Interviewer: The target here is a RelE/ParE family toxin of a type II toxin-antitoxin system, from Streptomyces. What makes its surface awkward for an antibody?

Designer: Two demands sit side by side. The site is largely helical, with leucines and a phenylalanine that want greasy or aromatic partners, yet aspartates and a glutamate are scattered among them. A binder has to cover the oily patches without stranding those negative charges. Both structures and binding outcomes here are computer predictions from a model's score of the interface; nothing was measured in a laboratory.

Interviewer: Here are the sequences, numbered by simple counting along each chain.
Target toxin: MPKNRRRALVTFHETAERQLAALADDDLARLDPVLDAIADAPDIGRPLRDSPLREYQQNSVRVIYYATTLGTIIVVAYVEV
Starting antibody, heavy chain (H:) and light chain (L:): VH: EVQLVESGGGLVQPGGSLRLSCAASEFINDDYWMSWVRQAPGKGLEWVSVINPSGTIYYADSVKGRFTISRDSSKNTLYLQMNSLRAEDTAVYYCARSKSWMRFDYWGQGTLVTVSS VL: DIQMTQPPSPLFASVGDRVTITCRASQSVSVFFAWYQQKPGKAPKLLIYKASKLQSGVPSRFSGSGSETEFTLTISSLQPDDFATYYCQQGGYQGSTFGQGTKVEIK

Computed backbone of the complex, before any changes:
């Protein structure tokens, strides 16, 4: 398998930024594998009706995000840990 | 108390290869982010690579395709395989640990890599 | 890549001075912004994380502020131990960038 993994760049909207700032280290660590999964496959999340947003949930962690047209950038809008 | 000790630095010709090791006094386990950060003589810090607790790896663009980070948790050791070395790779290479993302709260003392003909 | 720009070295100061070091990012960065101190021949030491939180064991004369593209490290009353080089860092979970460093020297 080639080592060149094309992960999307993950960025955060202002709301998500404030949520991240408030998370304890252990809660932030629970978010890591979820963000990695989205970056590896930006269309993994369930599309939300009438919007470009997607929802991905794993192990009681929920992330609302959208991907740019090329799927190269992810914008995280909301997290729930 | 965590101590990190880098080794494997030395003089190497351009195009050559070198493997750095970082030995830890305590576990470099699945709970920590482990990084390499380098500093060219008289210059600033440059992040090189990280392996996160899940085993996911990220590289700086300047080393992507040439360097490979890995760890062996059973030996409490982090590695950096450096191939196709260039003069601009000359630096002190630090091993750094973080509990959370790239917030480096523990550092080794570094090992010098010199790439010169 | 995000460029992090600090004031040119050296920054001359005297013991007791209030010292401020500003770091500007070329684009808005995440809340995971940090400051490090480094003395000659030594590894860097973390001072401030999440822009304004003081790392354990760091003297309270150090403080950080700012958001988005502009961040400031402040030393409220410079001590002899504080002559060093200071680096800002943006550090997300996919990559990190450091400023070029600002050396604080005795005047």
């Amino acid at each position: 398998m080639p080592k060149n993994r094309r992960r999307a760049l993950v960025t955060f909207h202002e709301t998500a930024e404030r949520q991240l700032a408030a998370l304890a280290d252990d809660d932030l660590a629970r978010l890591d594998p979820v963000l990695d999964a989205i970056a590896d496959a930006p269309d993994i999340g369930r599309p939300l009706r009438d919007s470009p947003l997607r929802e991905y949930q794993q192990n009681s962690v929920r992330v609302i995000y959208y991907a740019t047209t090329l799927g190269t950038i992810i914008v995280v809008a909301y997290v729930e840990v | 108390e965590v101590q990190l000790v880098e080794s494997g630095g030395g003089l190497v010709q351009p195009g050559g290869s070198l493997r750095l090791s970082c030995a830890a006094s305590e576990f470099i386990n699945d709970d920590y982010w482990m990084s390499w950060v380098r500093q060219a003589p008289g210059k600033g810090l440059e992040w090189v690579s990280v392996i996160n607790p899940s085993g996911t790896i990220y590289y700086a663009d300047s080393v992507k395709g040439r360097f490979t980070i890995s760890r062996d948790s059973s030996k409490n050791t982090l590695y950096l395989q450096m191939n196709s070395l260039r003069a601009e790779d000359t630096a002190v290479y630090y091993c750094a640990r973080s509990k959370s993302w790239m917030r480096f709260d523990y550092w080794g003392q570094g090992t010098l890599v010199t790439v010169s003909s | 890549d995000i460029q992090m720009t600090q004031p040119p070295s050296p920054l001359f100061a005297s013991v007791g001075d209030r010292v401020t070091i500003t770091c500007r990012a070329s684009q808005s960065v995440s809340v995971f912004f940090a400051w490090y101190q480094q003395k000659p021949g030594k590894a860097p030491k973390l001072l401030i994380y999440k822009a304004s939180k003081l790392q354990s064991g760091v003297p309270s004369r150090f403080s950080g502020s700012g958001s988005e593209t502009e961040f400031t490290l402040t030393i409220s009353s410079l001590q002899p131990d504080d002559f060093a080089t200071y680096y800002c860092q943006q550090g997300g979970y996919q990559g990190s960038t450091f400023g070029q460093g600002t050396k604080v020297e005795i005047k």

Designer: In the starting model, the heavy chain faces most of the acids. H:R103 forms a salt bridge with the target's D25, while H:N52 and H:Y58 hydrogen-bond to its D36. H:W101 lies against the target's F12, L28 and L35. The light chain covers the neighbouring stretch, with L:F32 on L20 and L28. This is the first reference.

Interviewer: Suppose L:F32->Y in CDR-L1 were present. Would this binder become a poorer binder of the target?

Designer: Yes, a poorer one is predicted, so the reference stays as it is. L:F32 rests on the target's L20 and L28; the tyrosine touches F12 instead. The added hydroxyl is probably a poor match for such greasy surroundings.

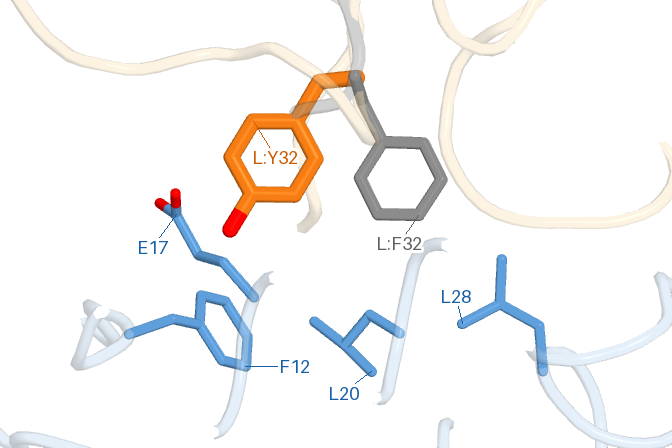
L:F32->Y in close-up, with the old side chain gray, the new one orange and the target's F12, E17, L20 and L28 blue. These views use one predicted model apiece and draw its polar contacts as dashes; the text follows the consensus of the predictions, so the two can differ.

Interviewer: Next, a pair: H:Y58->D in CDR-H2 with H:R103->Y in CDR-H3. Is this variant a poorer binder of the target than the reference?

Designer: Yes, a poorer binder by prediction, and neither replacement is kept. H:Y58 touches the target's R7 and hydrogen-bonds to D36; H:D58 holds nothing steadily. H:R103 loses its salt bridge with D25, and the tyrosine finds no steady partner. Putting a negative charge near D36 while removing a positive one near D25 likely hurts, but the round can't divide the blame.

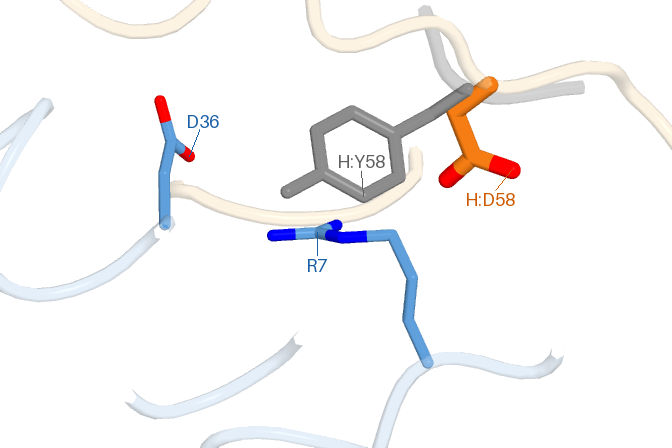
H:Y58->D, one half of the pair, shown with the target's R7 and D36.

Interviewer: Is H:I57->Y, also in CDR-H2, tolerated without loss of affinity?

Designer: Yes, tolerated, with predicted affinity about unchanged; the reference keeps isoleucine. The residue's backbone hydrogen-bonds to the target's R7 before and after. The tyrosine side chain adds contact with P2, near the start of the target chain. That extra contact seems to be worth little.

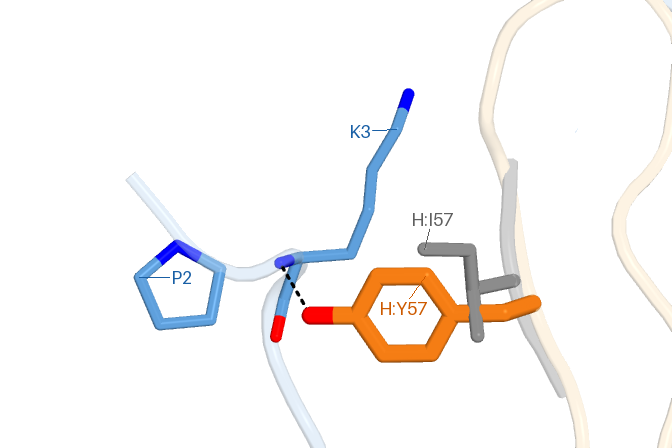
H:I57->Y, with the target's P2 and K3 drawn.

Interviewer: Would H:K99->E in CDR-H3, together with L:V31->T in CDR-L1, be a step backward for this binder?

Designer: Yes, binding is predicted to worsen greatly, and both are dropped. H:K99 sits only at the edge of contact with the target's D26, whereas the glutamate brings a negative charge close to D25. Repulsion there is a plausible cause. At the other position, L:V31 touches A21 and its backbone hydrogen-bonds to E17; the threonine touches L20, and its side chain bonds to E17's backbone. Since the two came together, the threonine's share is unknown.

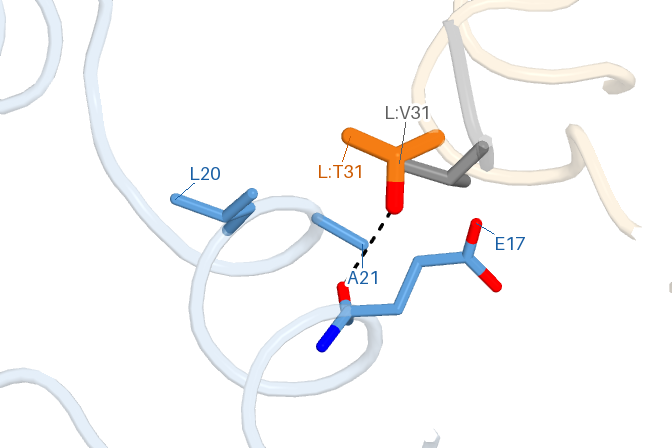
L:V31->T, one half of the pair, beside the target's E17, L20 and A21.

Interviewer: Back to CDR-H2, thinking about H:I57->T for the binder. Worth it?

Designer: Not for binding; no real change is expected, and isoleucine stays. The backbone hydrogen bond to the target's R7 disappears, leaving the threonine only marginally near that residue. H:W33 gains a hydrogen bond to D32 in the same model, which may help to offset the loss.

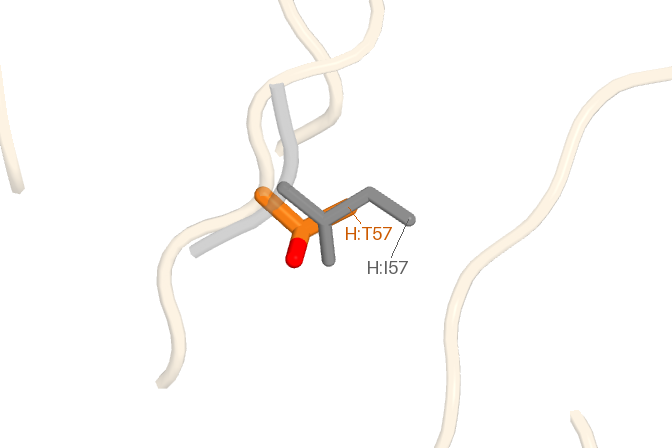
H:I57->T, where no target residue is close enough to be drawn.

Interviewer: Suppose H:R103->S in CDR-H3 and L:S30->R in CDR-L1 were present. Would this binder become a poorer binder of the target?

Designer: Yes, a poorer one is predicted, so both are set aside. The serine at H:103 is uncharged and makes no steady contact, so the salt bridge with the target's D25 is gone. L:S30 lies at the fringe near E17, and the arginine stays marginal there despite its opposite charge. The lost charge pairing is the likelier cause, though L:S30->R is not cleared by this round.

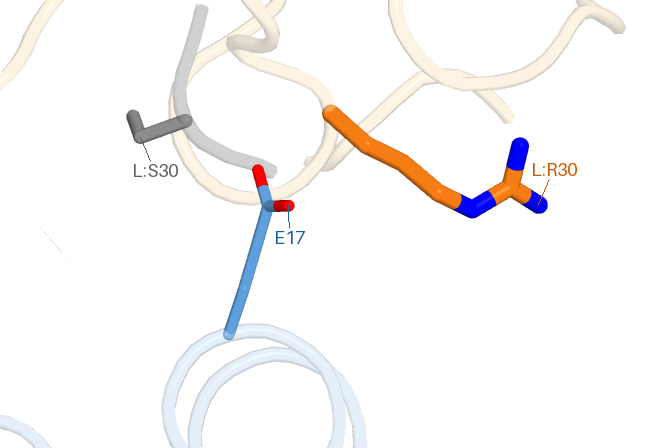
L:S30->R, one half of the pair, near the target's E17, with the old binder laid onto the new pose.

Interviewer: Is the H:I57->N variant a poorer binder of the target than the reference?

Designer: No, an equivalent binder is predicted, and the reference is unchanged. The asparagine has no steady contact with the target, and the backbone bond to R7 is lost. So tyrosine, threonine and asparagine all score about level with isoleucine here. The side chain at this position seems to carry little of the binding.

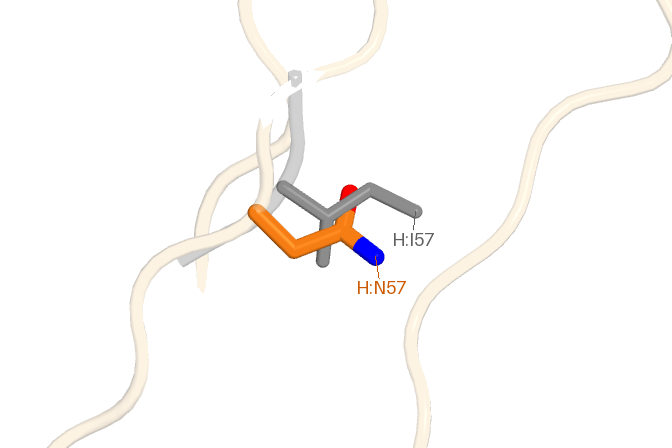
H:I57->N, again with no target residue close enough to be drawn.

Interviewer: Is H:N52->K in CDR-H2 tolerated without loss of affinity?

Designer: Yes, and predicted affinity even improves, so H:K52 joins the reference. The asparagine makes a hydrogen bond to the target's D36. The lysine forms salt bridges with both D32 and D36, and lies against D32 as well. A positive charge facing two negative ones is the natural explanation. The gain comes even though H:W101 gives up its hydrogen bond to D32.

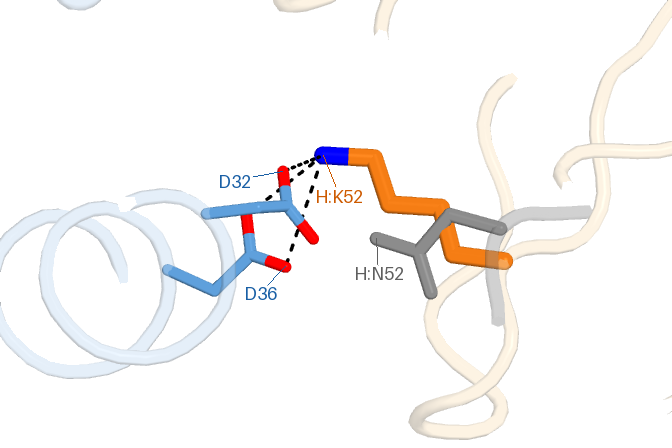
H:N52->K, with the target's D32 and D36.

Interviewer: Would H:W101->V in CDR-H3 be a step backward for this binder?

Designer: No, a step forward is predicted, and H:V101 is carried ahead. The contacts don't readily explain it. The tryptophan covers the target's F12, L20, L28 and L35, while the valine touches nothing steadily. Nearby, H:S100 picks up L28 and A29, and L:Y93 reaches F12. Those neighbours may recover part of the lost surface, but they don't account for a net gain.

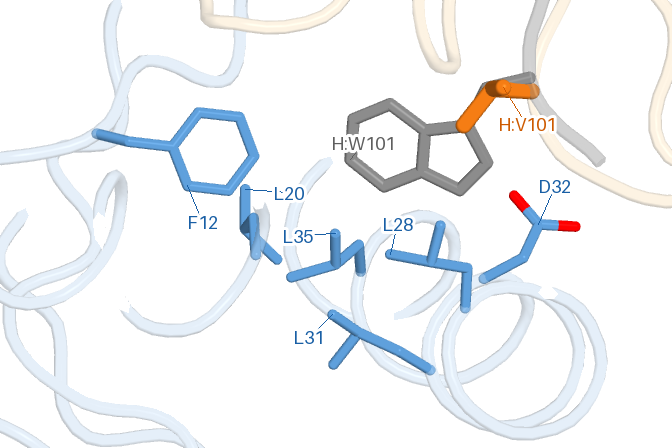
H:W101->V, surrounded by the target's F12, L20, L28, L31, D32 and L35.

Interviewer: Now thinking about H:K52->N together with H:S100->P for the binder. Worth it?

Designer: Probably not; binding is predicted to fall, so H:K52 and H:S100 remain. Asparagine returns to a hydrogen bond with the target's D36, without the salt bridges to D32 and D36. The proline still touches D25, L28 and A29 but loses the serine's hydrogen bond to D25. Lysine already outscored asparagine at position 52 in an earlier round, so its loss probably contributes. The proline's own effect is unresolved.

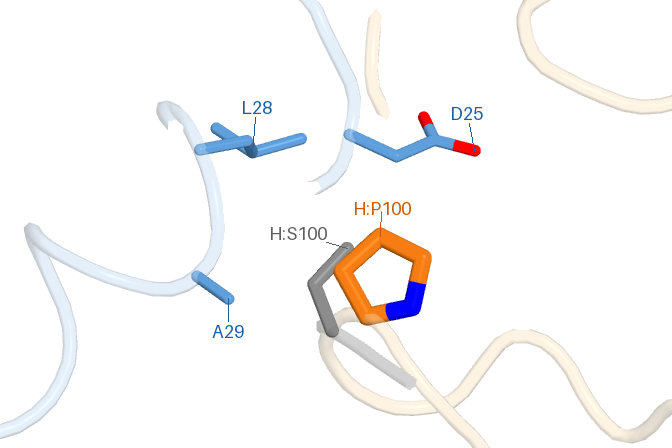
H:S100->P, one half of the pair, with the target's D25, L28 and A29.

Interviewer: Suppose L:Y93->H in CDR-L3 were present. Would this binder become a poorer binder of the target?

Designer: No, about as good as before, by prediction; tyrosine stays in the reference. It touches the target's F12, D32 and L35, and its side chain hydrogen-bonds to the backbone of L28. Histidine keeps F12 and L35 but loses the rest. Its ring is still aromatic, which may be enough for these greasy neighbours.

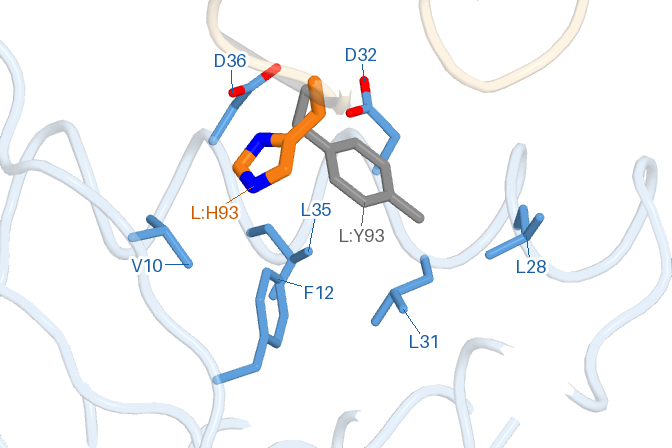
L:Y93->H, with the target's V10, F12, L28, L31, D32, L35 and D36.

Interviewer: Take H:K99->R in CDR-H3 and L:Y93->F in CDR-L3 together. Is this variant a poorer binder of the target than the reference?

Designer: No, a better binder is predicted, and both replacements enter the reference. Arginine preserves what lysine does: a salt bridge with the target's D26 and contact with D25. Phenylalanine keeps F12, D32 and L35 and adds L20, while losing the hydrogen bond to L28's backbone. A less polar ring plausibly suits this leucine-rich patch, but the gain belongs to the pair until something separates them.

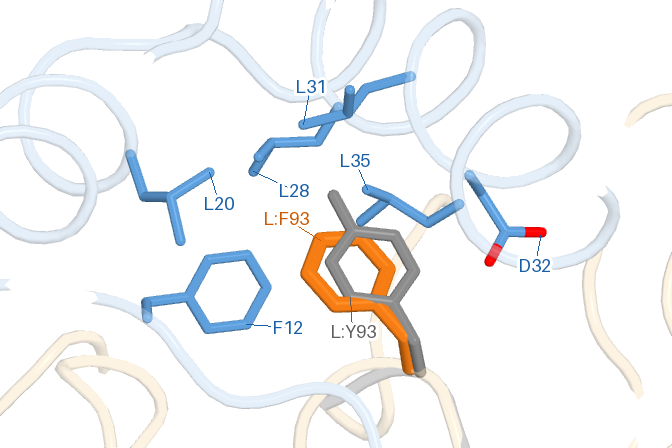
L:Y93->F, one half of the pair, among the target's F12, L20, L28, L31, D32 and L35.

Interviewer: Is H:K52->Y tolerated without loss of affinity?

Designer: No, affinity is predicted to be lost, and by a wide margin. H:K52 stays. The tyrosine still touches the target's D32, but both salt bridges, to D32 and D36, vanish. Contact alone is apparently a poor substitute for positive charge between two acids.

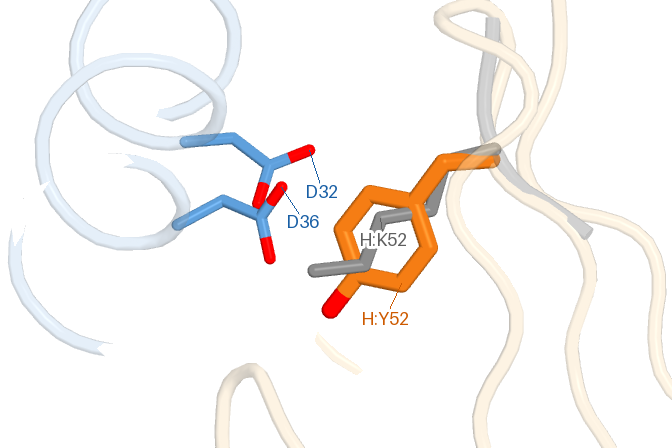
H:K52->Y, with the target's D32 and D36.

Interviewer: Would H:T56->S in CDR-H2 be a step backward for this binder?

Designer: No, it's more like standing still in the predictions, and threonine stays. It touches the target's D36; serine hydrogen-bonds to that same residue. Both are small and carry a hydroxyl, which fits the lack of change.

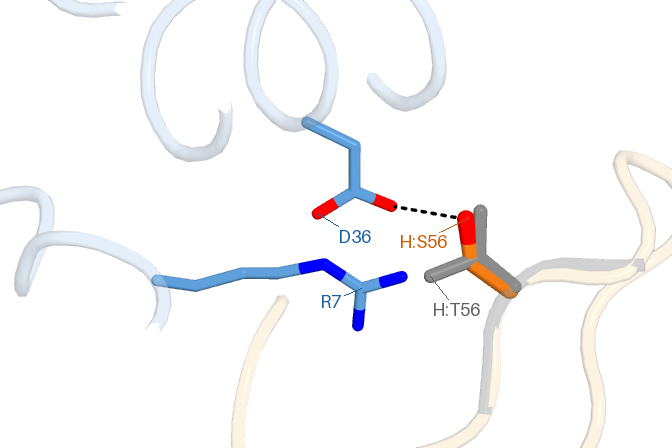
H:T56->S, with the target's R7 and D36.

Interviewer: And thinking about H:R99->Y for the binder. Worth it?

Designer: Not for binding; no real change is expected, so arginine remains. It has the salt bridge with the target's D26 and touches D25. Tyrosine replaces that charge pairing with a hydrogen bond to D26 and touches D25, D26 and A29. The broader contact probably compensates for the missing charge.

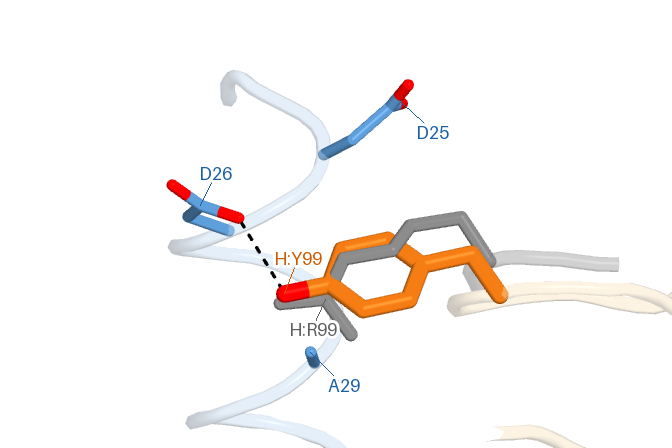
H:R99->Y, with the target's D25, D26 and A29.

Interviewer: Suppose L:S30->G in CDR-L1 were present. Would this binder become a poorer binder of the target?

Designer: No, about as good as before, by prediction, and serine is retained. Serine and glycine alike sit only at the margin near the target's E17. With so little contact to lose, a neutral result makes sense.

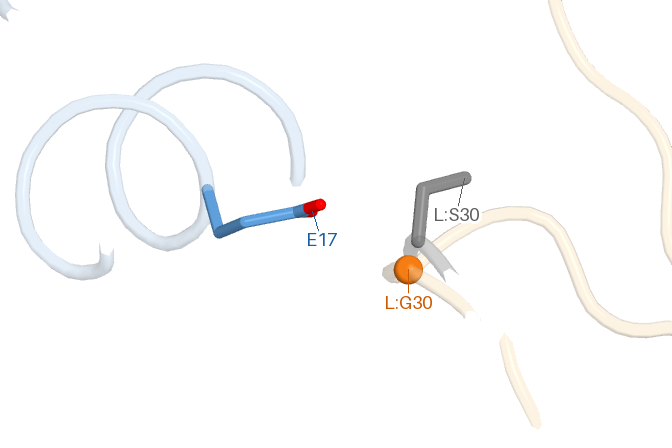
L:S30->G, near the target's E17.

Interviewer: Which design stands as the overall best?

Designer: The reference carrying H:N52->K, H:W101->V, H:K99->R and L:Y93->F. It is predicted to bind far better than the starting antibody.
Best design, heavy and light chains: VH: EVQLVESGGGLVQPGGSLRLSCAASEFINDDYWMSWVRQAPGKGLEWVSVIKPSGTIYYADSVKGRFTISRDSSKNTLYLQMNSLRAEDTAVYYCARSRSVMRFDYWGQGTLVTVSS VL: DIQMTQPPSPLFASVGDRVTITCRASQSVSVFFAWYQQKPGKAPKLLIYKASKLQSGVPSRFSGSGSETEFTLTISSLQPDDFATYYCQQGGFQGSTFGQGTKVEIK

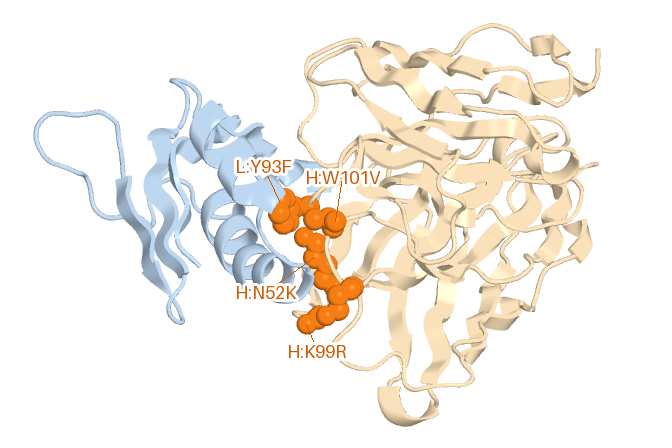
The whole complex, target pale blue and binder pale orange, with the side chains that differ from the start as orange spheres.

Interviewer: So what does this target want from a binder?

Designer: Above all, the predictions favor positive charge facing its acids. H:52 is the clearest case: lysine pairs with D32 and D36, asparagine scores lower and tyrosine far lower. Arginine at H:103, paired with D25, also looks worth keeping. Both rounds that removed it lost ground, though each carried a second replacement.

H:99 is more flexible. Arginine and tyrosine score alike near D25 and D26, and lysine works too. Glutamate appeared only in a much weaker pair, so adding negative charge there looks unwise.

On the greasy side, L:32 favors phenylalanine over tyrosine against L20 and L28. L:93 wants an aromatic ring near F12 and L35: tyrosine and histidine score alike, and phenylalanine arrived in a favorable pair without being tested alone.

Keep H:Y58, which meets R7 and D36, with some caution, since aspartate was tried there only alongside the loss of H:R103. Valine at H:101 is favored over tryptophan for reasons the contacts don't show, so more contact is not always better. H:57, H:56 and L:30 tolerate the single changes tried, which leaves them free for other needs.